The starting design was a 67-residue minibinder that laid two helices, joined by a loop, against a CYTH domain-containing protein from Myxococcota.

Target: MGQEIEAKFAVLGDAWRAAAHKSVPIKQGYLSTDKRCTVRARLKGEKAYLTIKGAPDAESGLVRRELEYAIPVEDARVMLGELCTGSVVEKTRHLVQHEGVTWEVDEFSGDNAGLLLAELEAESVEAFERVLAERRPPWIGERLDEPRYTNAELAQRPFSRWSAAERARHQR

Starting design: MSEELLKRKRRLKEAIKIIERIIKKAKENSDDDDDEKAKRKIRVLRFLKNFFKEELKEVEEEEKAQQ

Modelled complex:
């Protein structure tokens, strides 16, 4: 299990598409956003998962304990269609190669249509920062550190409800 | 608002039913006595079910207080 990367980036233009070699549909939503027990259902390709997260250690700000279990697809479909406490996030995750580094480019649809976000999968913060210093793709824009770009926040206030100013920043 | 509370109540009841079904399936498929992963999954799912049951109790008390 790799380390979860918190950083997201804007995506500039369409050049990244030529380097995309795998694309997976993802649909996910929250049954609970309570910090004591955050519960997320996810369809990823032909598989479904239920994820349970506890409260993070506030002092260290480090790893939240995340427990993920395969569940029947039919149950996930009911959860996502009827049981979520907010908007269901829909996206296609593209695996995009650049100079030996794999980027995840999430192309959102549904209530978040028009949003593109990139994430870098890395084994450590130091490896992550080396990639940014030495192998940054030209299609990677600003780092987007604001909570509104998280999947949990998008479920509560999807991109379709953002102001024009908020949307304009992301489009570059 | 009692409409939003009613929606939440329905969602919690249905979520609990689905979790119970998943637990039942996991018990039926864990006929191998050596699968600690299956036991752990069932324990966590029971924790989740109980969490939703406590949430449901809170919703039901809030609904009662609004009447």
């Amino acid at each position: 299990m790799g380390q979860e990367i918190e950083a997201k980036f804007a995506v500039l233009g369409d050049a990244w598409r030529a380097a995309a070699h795998k694309s997976v549909p993802i649909k996910q939503g929250y049954l609970s956003t309570d910090k004591r027990c955050t519960v997320r259902a996810r369809l990823k390709g032909e598989k479904a998962y239920l994820t349970i997260k506890g409260a993070p250690d506030a002092e260290s700000g480090l790893v939240r304990r995340e427990l993920e279990y395969a569940i029947p697809v039919e149950d996930a479909r009911v959860m996502l269609g009827e049981l979520c406490t907010g908007s269901v996030v829909e996206k296609t995750r593209h695996l995009v190669q650049h100079e030996g580094v794999t980027w995840e480019v999430d192309e959102f649809s549904g209530d978040n249509a028009g949003l593109l976000l990139a994430e870098l999968e890395a084994e450590s913060v130091e490896a992550f920062e080396r990639v940014l210093a030495e192998r940054r793709p030209p299609w990677i824009g600003e780092r987007l550190d604001e909570p509104r770009y998280t999947n949990a926040e998008l479920a509560q206030r999807p991109f379709s409800r953002w102001s024009a100013a908020e949307r304009a920043r992301h489009q570059r | 608002m009692s409409e939003e509370l009613l929606k939440r109540k329905r969602r919690l009841k249905e979520a609990i039913k689905i979790i119970e079904r998943i637990i039942k399936k996991a018990k039926e498929n864990s006929d191998d006595d050596d699968d600690e992963k299956a036991k752990r999954k069932i324990r966590v799912l029971r924790f989740l079910k109980n969490f939703f049951k406590e949430e449901l109790k809170e919703v039901e008390e809030e609904e009662k207080a609004q009447q």

All structures and effects on binding described here were computed, not measured. The binder's first helix lay along the target helix carrying Asp75, Met79 and Glu82. Its second crossed strands and loops, from the target's Tyr69 past Ile52 to Cys37 and Leu31. Every substitution was made in the binder, on the running best, and contact partners are the target's residues.

The first design changed arginine 21 to lysine, leucine 45 to tyrosine and phenylalanine 52 to tyrosine. Arg21 had formed a salt bridge with target Asp75, while on the second helix Leu45 grazed Leu50 and Phe52 rested on Leu31. The variant's predicted affinity decreased sharply. No reliable placement emerged, leaving the cause unresolved.

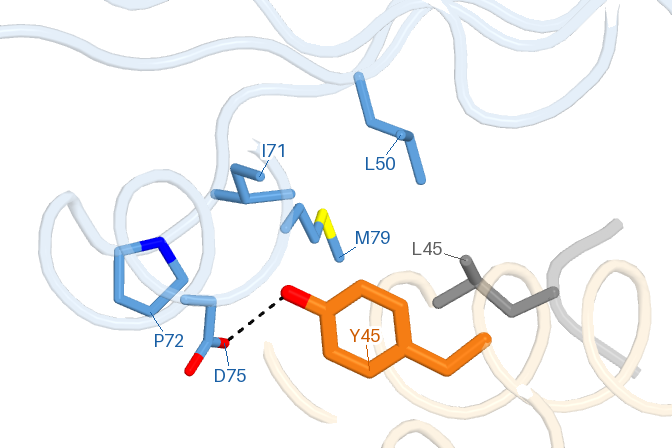
Leucine 45 to tyrosine near target Leu50 and Ile71, with the old side chain gray, the new one orange and target residues blue. These views use one predicted model apiece and draw its polar contacts as dashes; some don't hold up in repeat predictions, and the text doesn't count them.

Next came arginine 11 to methionine, isoleucine 22 to asparagine and phenylalanine 47 to isoleucine. The old residues had touched target Leu83, the Ile71/Pro72/Asp75 patch and Cys37, respectively. These substitutions greatly weakened modelled binding, and the pose became uncertain. Polar asparagine may have suited the largely nonpolar patch poorly.

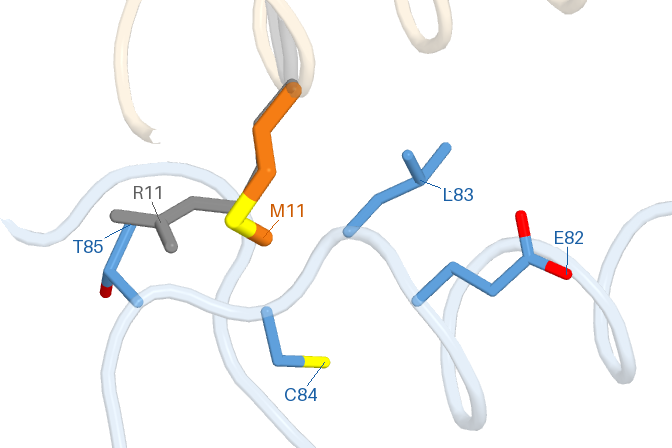
Arginine 11 to methionine near target Glu82 and Leu83.

Another design combined isoleucine 18 to valine, isoleucine 22 to leucine and glutamate 58 to leucine. Ile18 had packed against target Asp75, Val78 and Met79, and Ile22 against Ile71, Pro72 and Asp75; Glu58 had no steady partner. With these, the binder was predicted to bind more avidly, and it became the running best. Val18 let go of Val78, Leu22 let go of Pro72, and Leu58 stayed uninvolved. Binder Lys25, however, gained a salt bridge to Asp75, and Phe52 reached Ser32, so the helices may have settled more favorably.

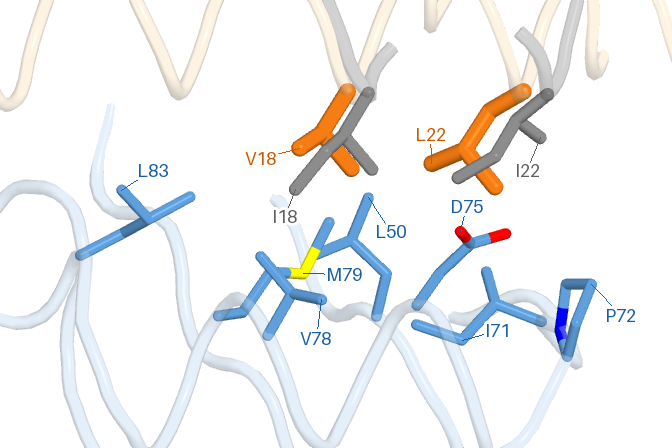
Isoleucine 22 to leucine and isoleucine 18 to valine near target Ile71, Asp75 and Met79.

Arginine 11 to lysine, leucine 22 to asparagine and lysine 41 to isoleucine followed. Arg11 had met target Leu83, Leu22 had met Ile71 and Asp75, and Lys41 had lain on Tyr69 while hydrogen-bonding to the Ala70 backbone. In summary, the prediction was a large setback, with no dependable pose. Position 22 had again turned polar, and isoleucine's side chain could not donate that hydrogen bond.

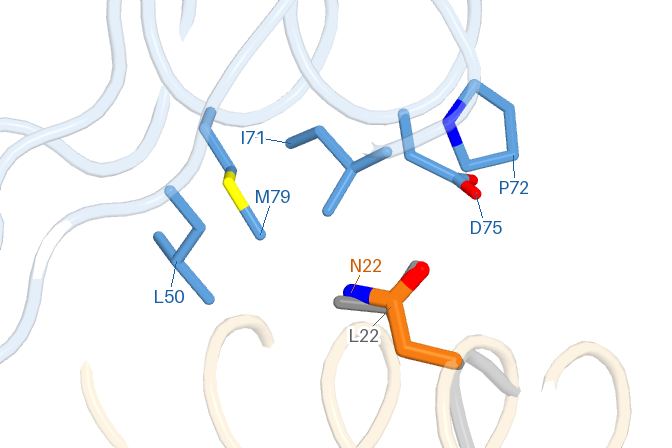
Leucine 22 to asparagine near target Ile71 and Asp75.

On the second helix, a design changed arginine 40 to glutamate, phenylalanine 51 to leucine and glutamate 55 to serine. Arg40 had brushed target Leu67 and Tyr69, Phe51 had covered Asp34, Arg36 and Cys37, and Glu55 had paired with Arg36 despite nearby Asp34. The computed call was that binding was far down. The binder found no clear seat, perhaps for want of both the ring and the salt bridge.

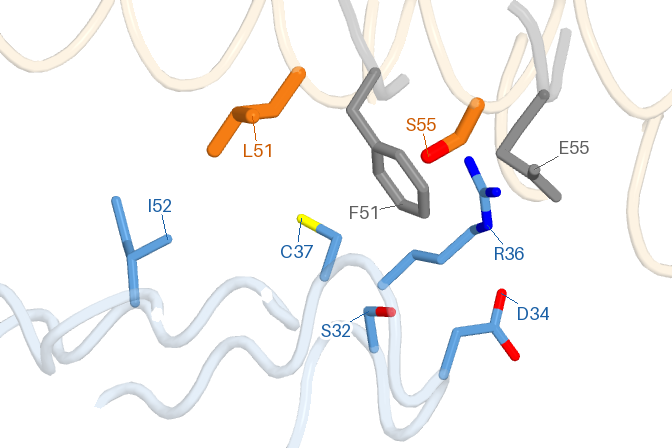
Phenylalanine 51 to leucine and glutamate 55 to serine near target Asp34, Arg36 and Cys37.

Then came leucine 22 to isoleucine, arginine 40 to histidine and lysine 41 to tryptophan, at positions facing target Ile71, Leu67 and Tyr69, respectively. Predicted affinity fell steeply, and the placement was doubtful. Tryptophan may have been too bulky where a flexible lysine had fitted.

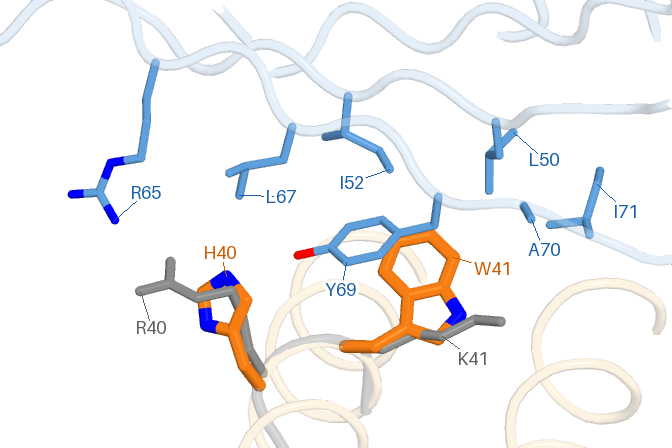
Lysine 41 to tryptophan and arginine 40 to histidine near target Leu67, Tyr69 and Ala70.

The next design carried lysine 17 to alanine, leucine 45 to tyrosine and alanine 65 to leucine. Only Leu45 had reached the target, lightly, at Leu50. The substitutions strengthened modelled binding and entered the running best. Tyr45 packed against target Tyr69, a plausible aromatic gain, while Ala17 and Leu65 made no lasting contact. Binder Leu48 shifted from Val39 to Ile52, and Lys41 lost its hydrogen bond, which was evidently dispensable. Tyr45 had also appeared in the first design, so its companions mattered.

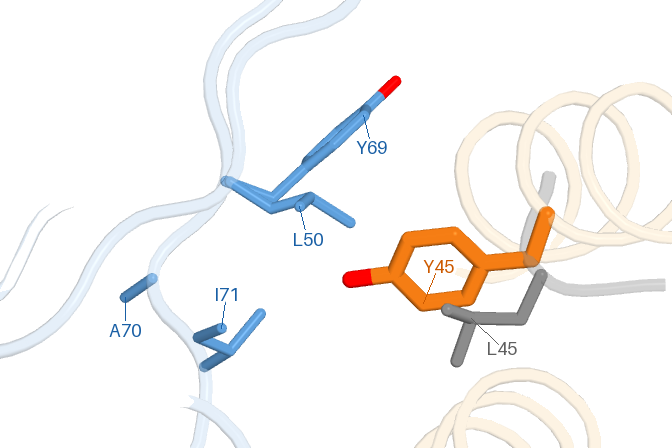
Leucine 45 to tyrosine near target Leu50 and Tyr69.

Arginine 21 to lysine, leucine 22 to glutamate and phenylalanine 52 to threonine altered the contacts with target Asp75, Ile71 and Leu31/Ser32. With these, the binder was expected to bind far less avidly. No convincing complex formed; Glu22 would have placed a negative charge beside Asp75, a likely liability.

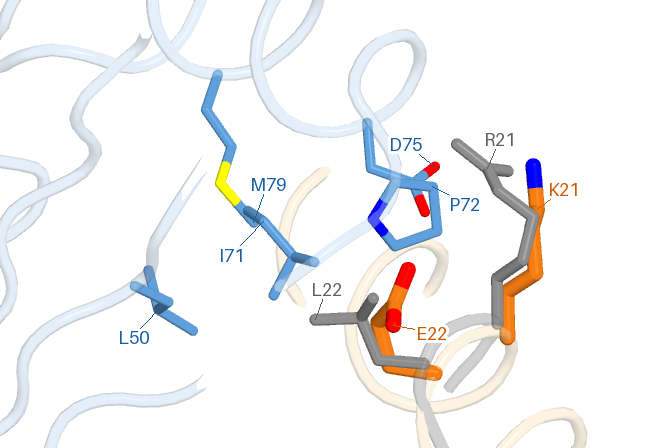
Leucine 22 to glutamate and arginine 21 to lysine near target Ile71 and Asp75.

A further design made glutamate 14 to glutamine, glutamate 36 to valine and leucine 48 to serine. Glu14 had touched target Leu83 near like-charged Glu82, Glu36 had no regular partner, and Leu48 had rested on Ile52. The prediction amounted to a major setback, without a trustworthy pose. Losing leucine's nonpolar packing may have outweighed any relief from repulsion.

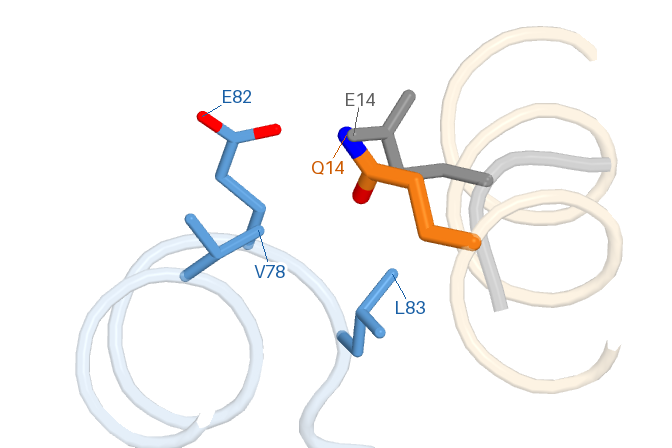
Glutamate 14 to glutamine near target Glu82 and Leu83.

Lysine 25 to arginine came with aspartate 33 to proline and arginine 40 to lysine. Lys25 had touched target Pro72 and paired with Asp75, Asp33 lay in the binder's loop without a steady partner, and Arg40 had by then paired with target Glu59. Here the computed call was that binding was up, making this the running best. Arg25 kept both contacts, and Pro33 gained none. Lys40 gave up the salt bridge and packed against Leu67 near like-charged Arg65, while binder Leu22 left Asp75. These contacts did not explain the gain, though arginine may have gripped Asp75 better, or proline stiffened the loop.

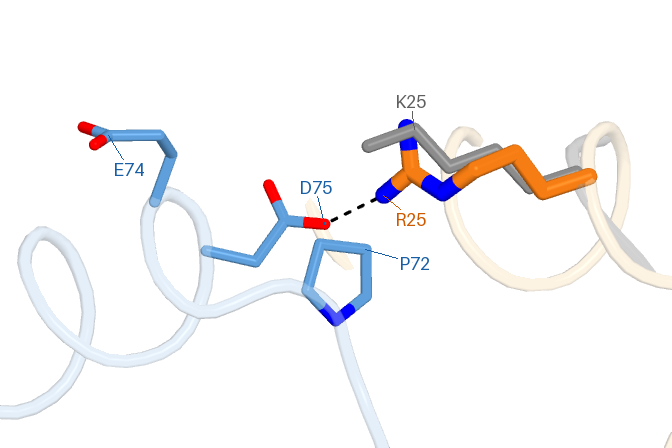
Lysine 25 to arginine near target Pro72 and Asp75.

Along the first helix came arginine 11 to glutamate, arginine 21 to lysine and arginine 25 to lysine. Arg11 had touched target Leu83, and the other two had paired with Asp75. Predicted affinity dropped heavily, with no secure placement. Lysines may have held Asp75 less well, and Glu11 may have been repelled by target Glu82.

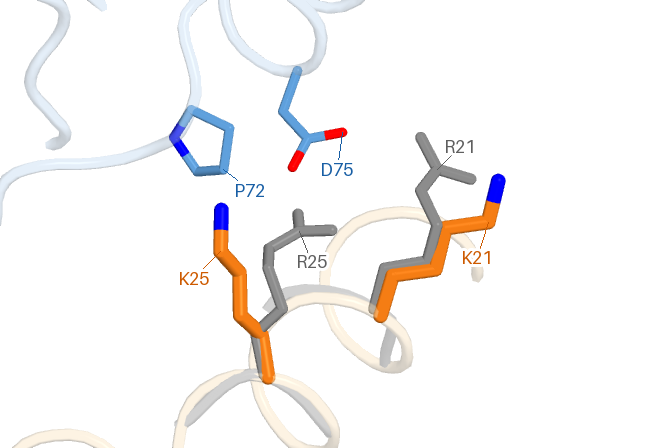
Arginine 25 to lysine and arginine 21 to lysine near target Pro72 and Asp75.

Another design combined arginine 25 to histidine, valine 44 to lysine and phenylalanine 52 to glutamine. Arg25 had bridged to target Asp75, Val44 had nestled among Ile52, Leu67 and Tyr69, and Phe52 had covered Leu31 and Ser32. The substitutions severely weakened modelled binding and left the pose unsettled. Burying lysine's charge among nonpolar side chains would probably have been costly.

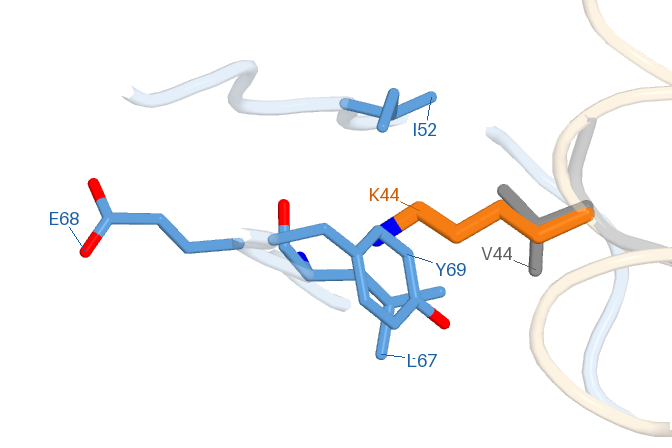
Valine 44 to lysine near target Ile52, Leu67 and Tyr69.

Leucine 22 to isoleucine, proline 33 to aspartate and lysine 40 to arginine restored starting residues. Leu22 had touched target Ile71, Lys40 had touched Leu67, and Pro33 had no steady partner. With these, the binder was predicted to bind much less avidly. No credible pose appeared, so keeping Arg25 was not enough.

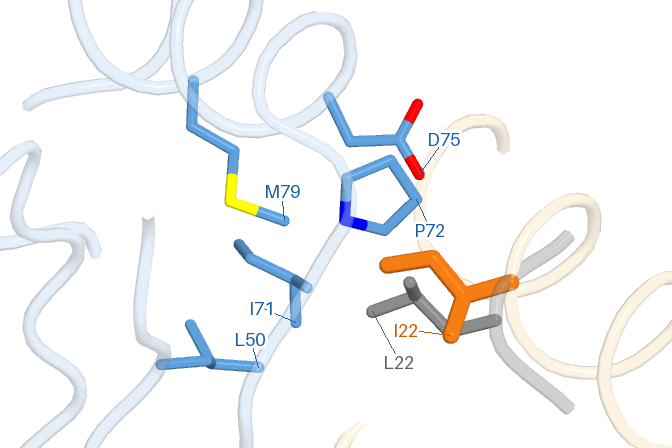
Leucine 22 to isoleucine near target Ile71 and Pro72.

Glutamate 14 to phenylalanine, arginine 25 to lysine and tyrosine 45 to arginine changed the residues facing target Leu83, Pro72/Asp75 and Tyr69. Overall, this was a large predicted setback, with an ill-defined complex. Losing the aromatic pairing with Tyr69 may have contributed.

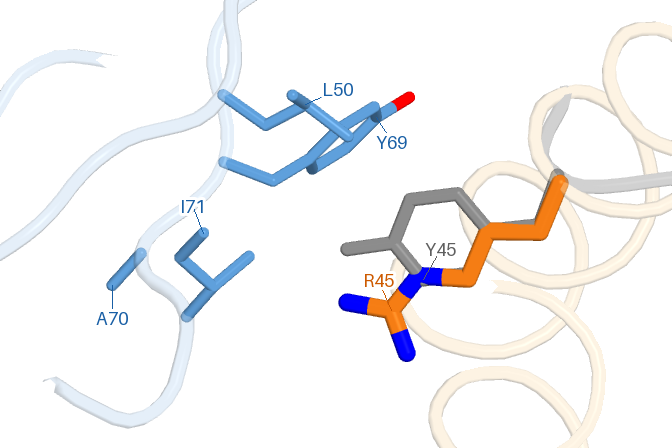
Tyrosine 45 to arginine near target Leu50 and Tyr69.

Valine 18 to isoleucine, leucine 22 to isoleucine and arginine 25 to lysine returned to starting residues opposite target Met79, Ile71 and Asp75. The computed call was that binding was sharply down, with the placement uncertain. All three had been accommodated at the start, so their fit apparently depended on the surrounding sequence.

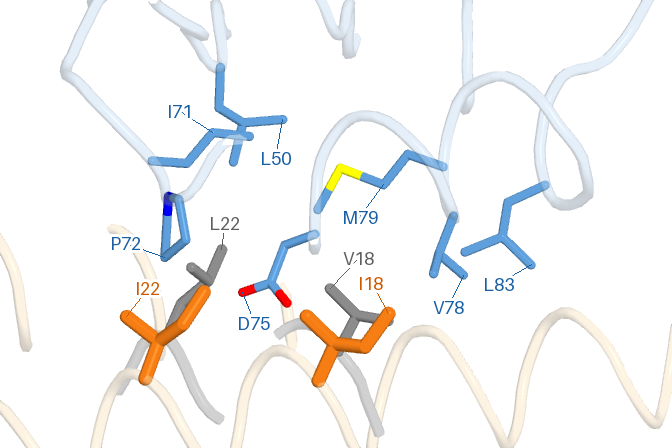
Valine 18 to isoleucine and leucine 22 to isoleucine near target Ile71, Asp75 and Met79.

Then came valine 18 to proline, lysine 40 to histidine and phenylalanine 51 to glutamate. Val18 had met target Asp75 and Met79, Lys40 had met Leu67, and Phe51 had met Asp34 and Cys37. Predicted affinity decreased greatly, and no pose could be trusted. Proline probably disrupted the first helix, and Glu51 would have faced acidic Asp34.

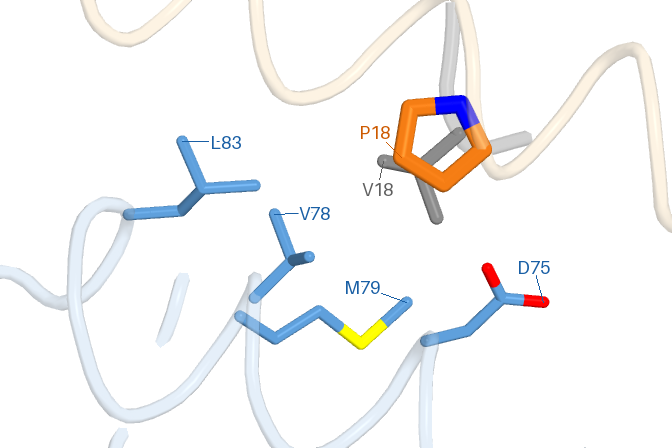
Valine 18 to proline near target Asp75 and Met79.

The best design overall carried Ala17, Val18, Leu22, Arg25, Pro33, Lys40, Tyr45, Leu58 and Leu65. Its predicted binding far exceeded that of the start, and its modelled interface was confident.

Best design: MSEELLKRKRRLKEAIAVIERLIKRAKENSDDPDDEKAKKKIRVYRFLKNFFKEELKLVEEEEKLQQ

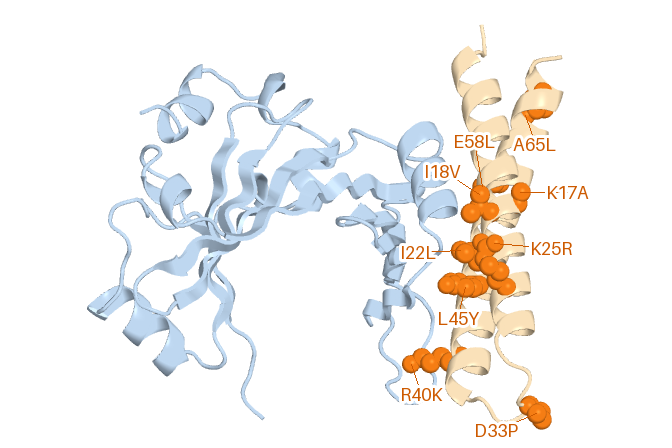
The whole final complex, with the target pale blue, the binder pale orange and side chains that differ from the start as orange spheres.

Because substitutions always came in groups, the lessons for single positions remained inferences. On the binder's first helix, the predictions favored arginines at 21 and 25 around target Asp75, valine at 18 against Met79 and leucine at 22 against Ile71, with Arg11 and Glu14 retained beside Leu83. On the second, they favored nonpolar Val44 and Leu48 over target Ile52, Tyr45 and Lys41 against Tyr69, and Lys40 by Leu67. Phenylalanines at 47, 51 and 52 covered the target's surface around Cys37 and Leu31, and Glu55 paired with Arg36. The predictions disfavored polar or charged residues at 22, 44 and 48, loss of those aromatic rings, new acids beside the target's acids, and proline within a binding helix.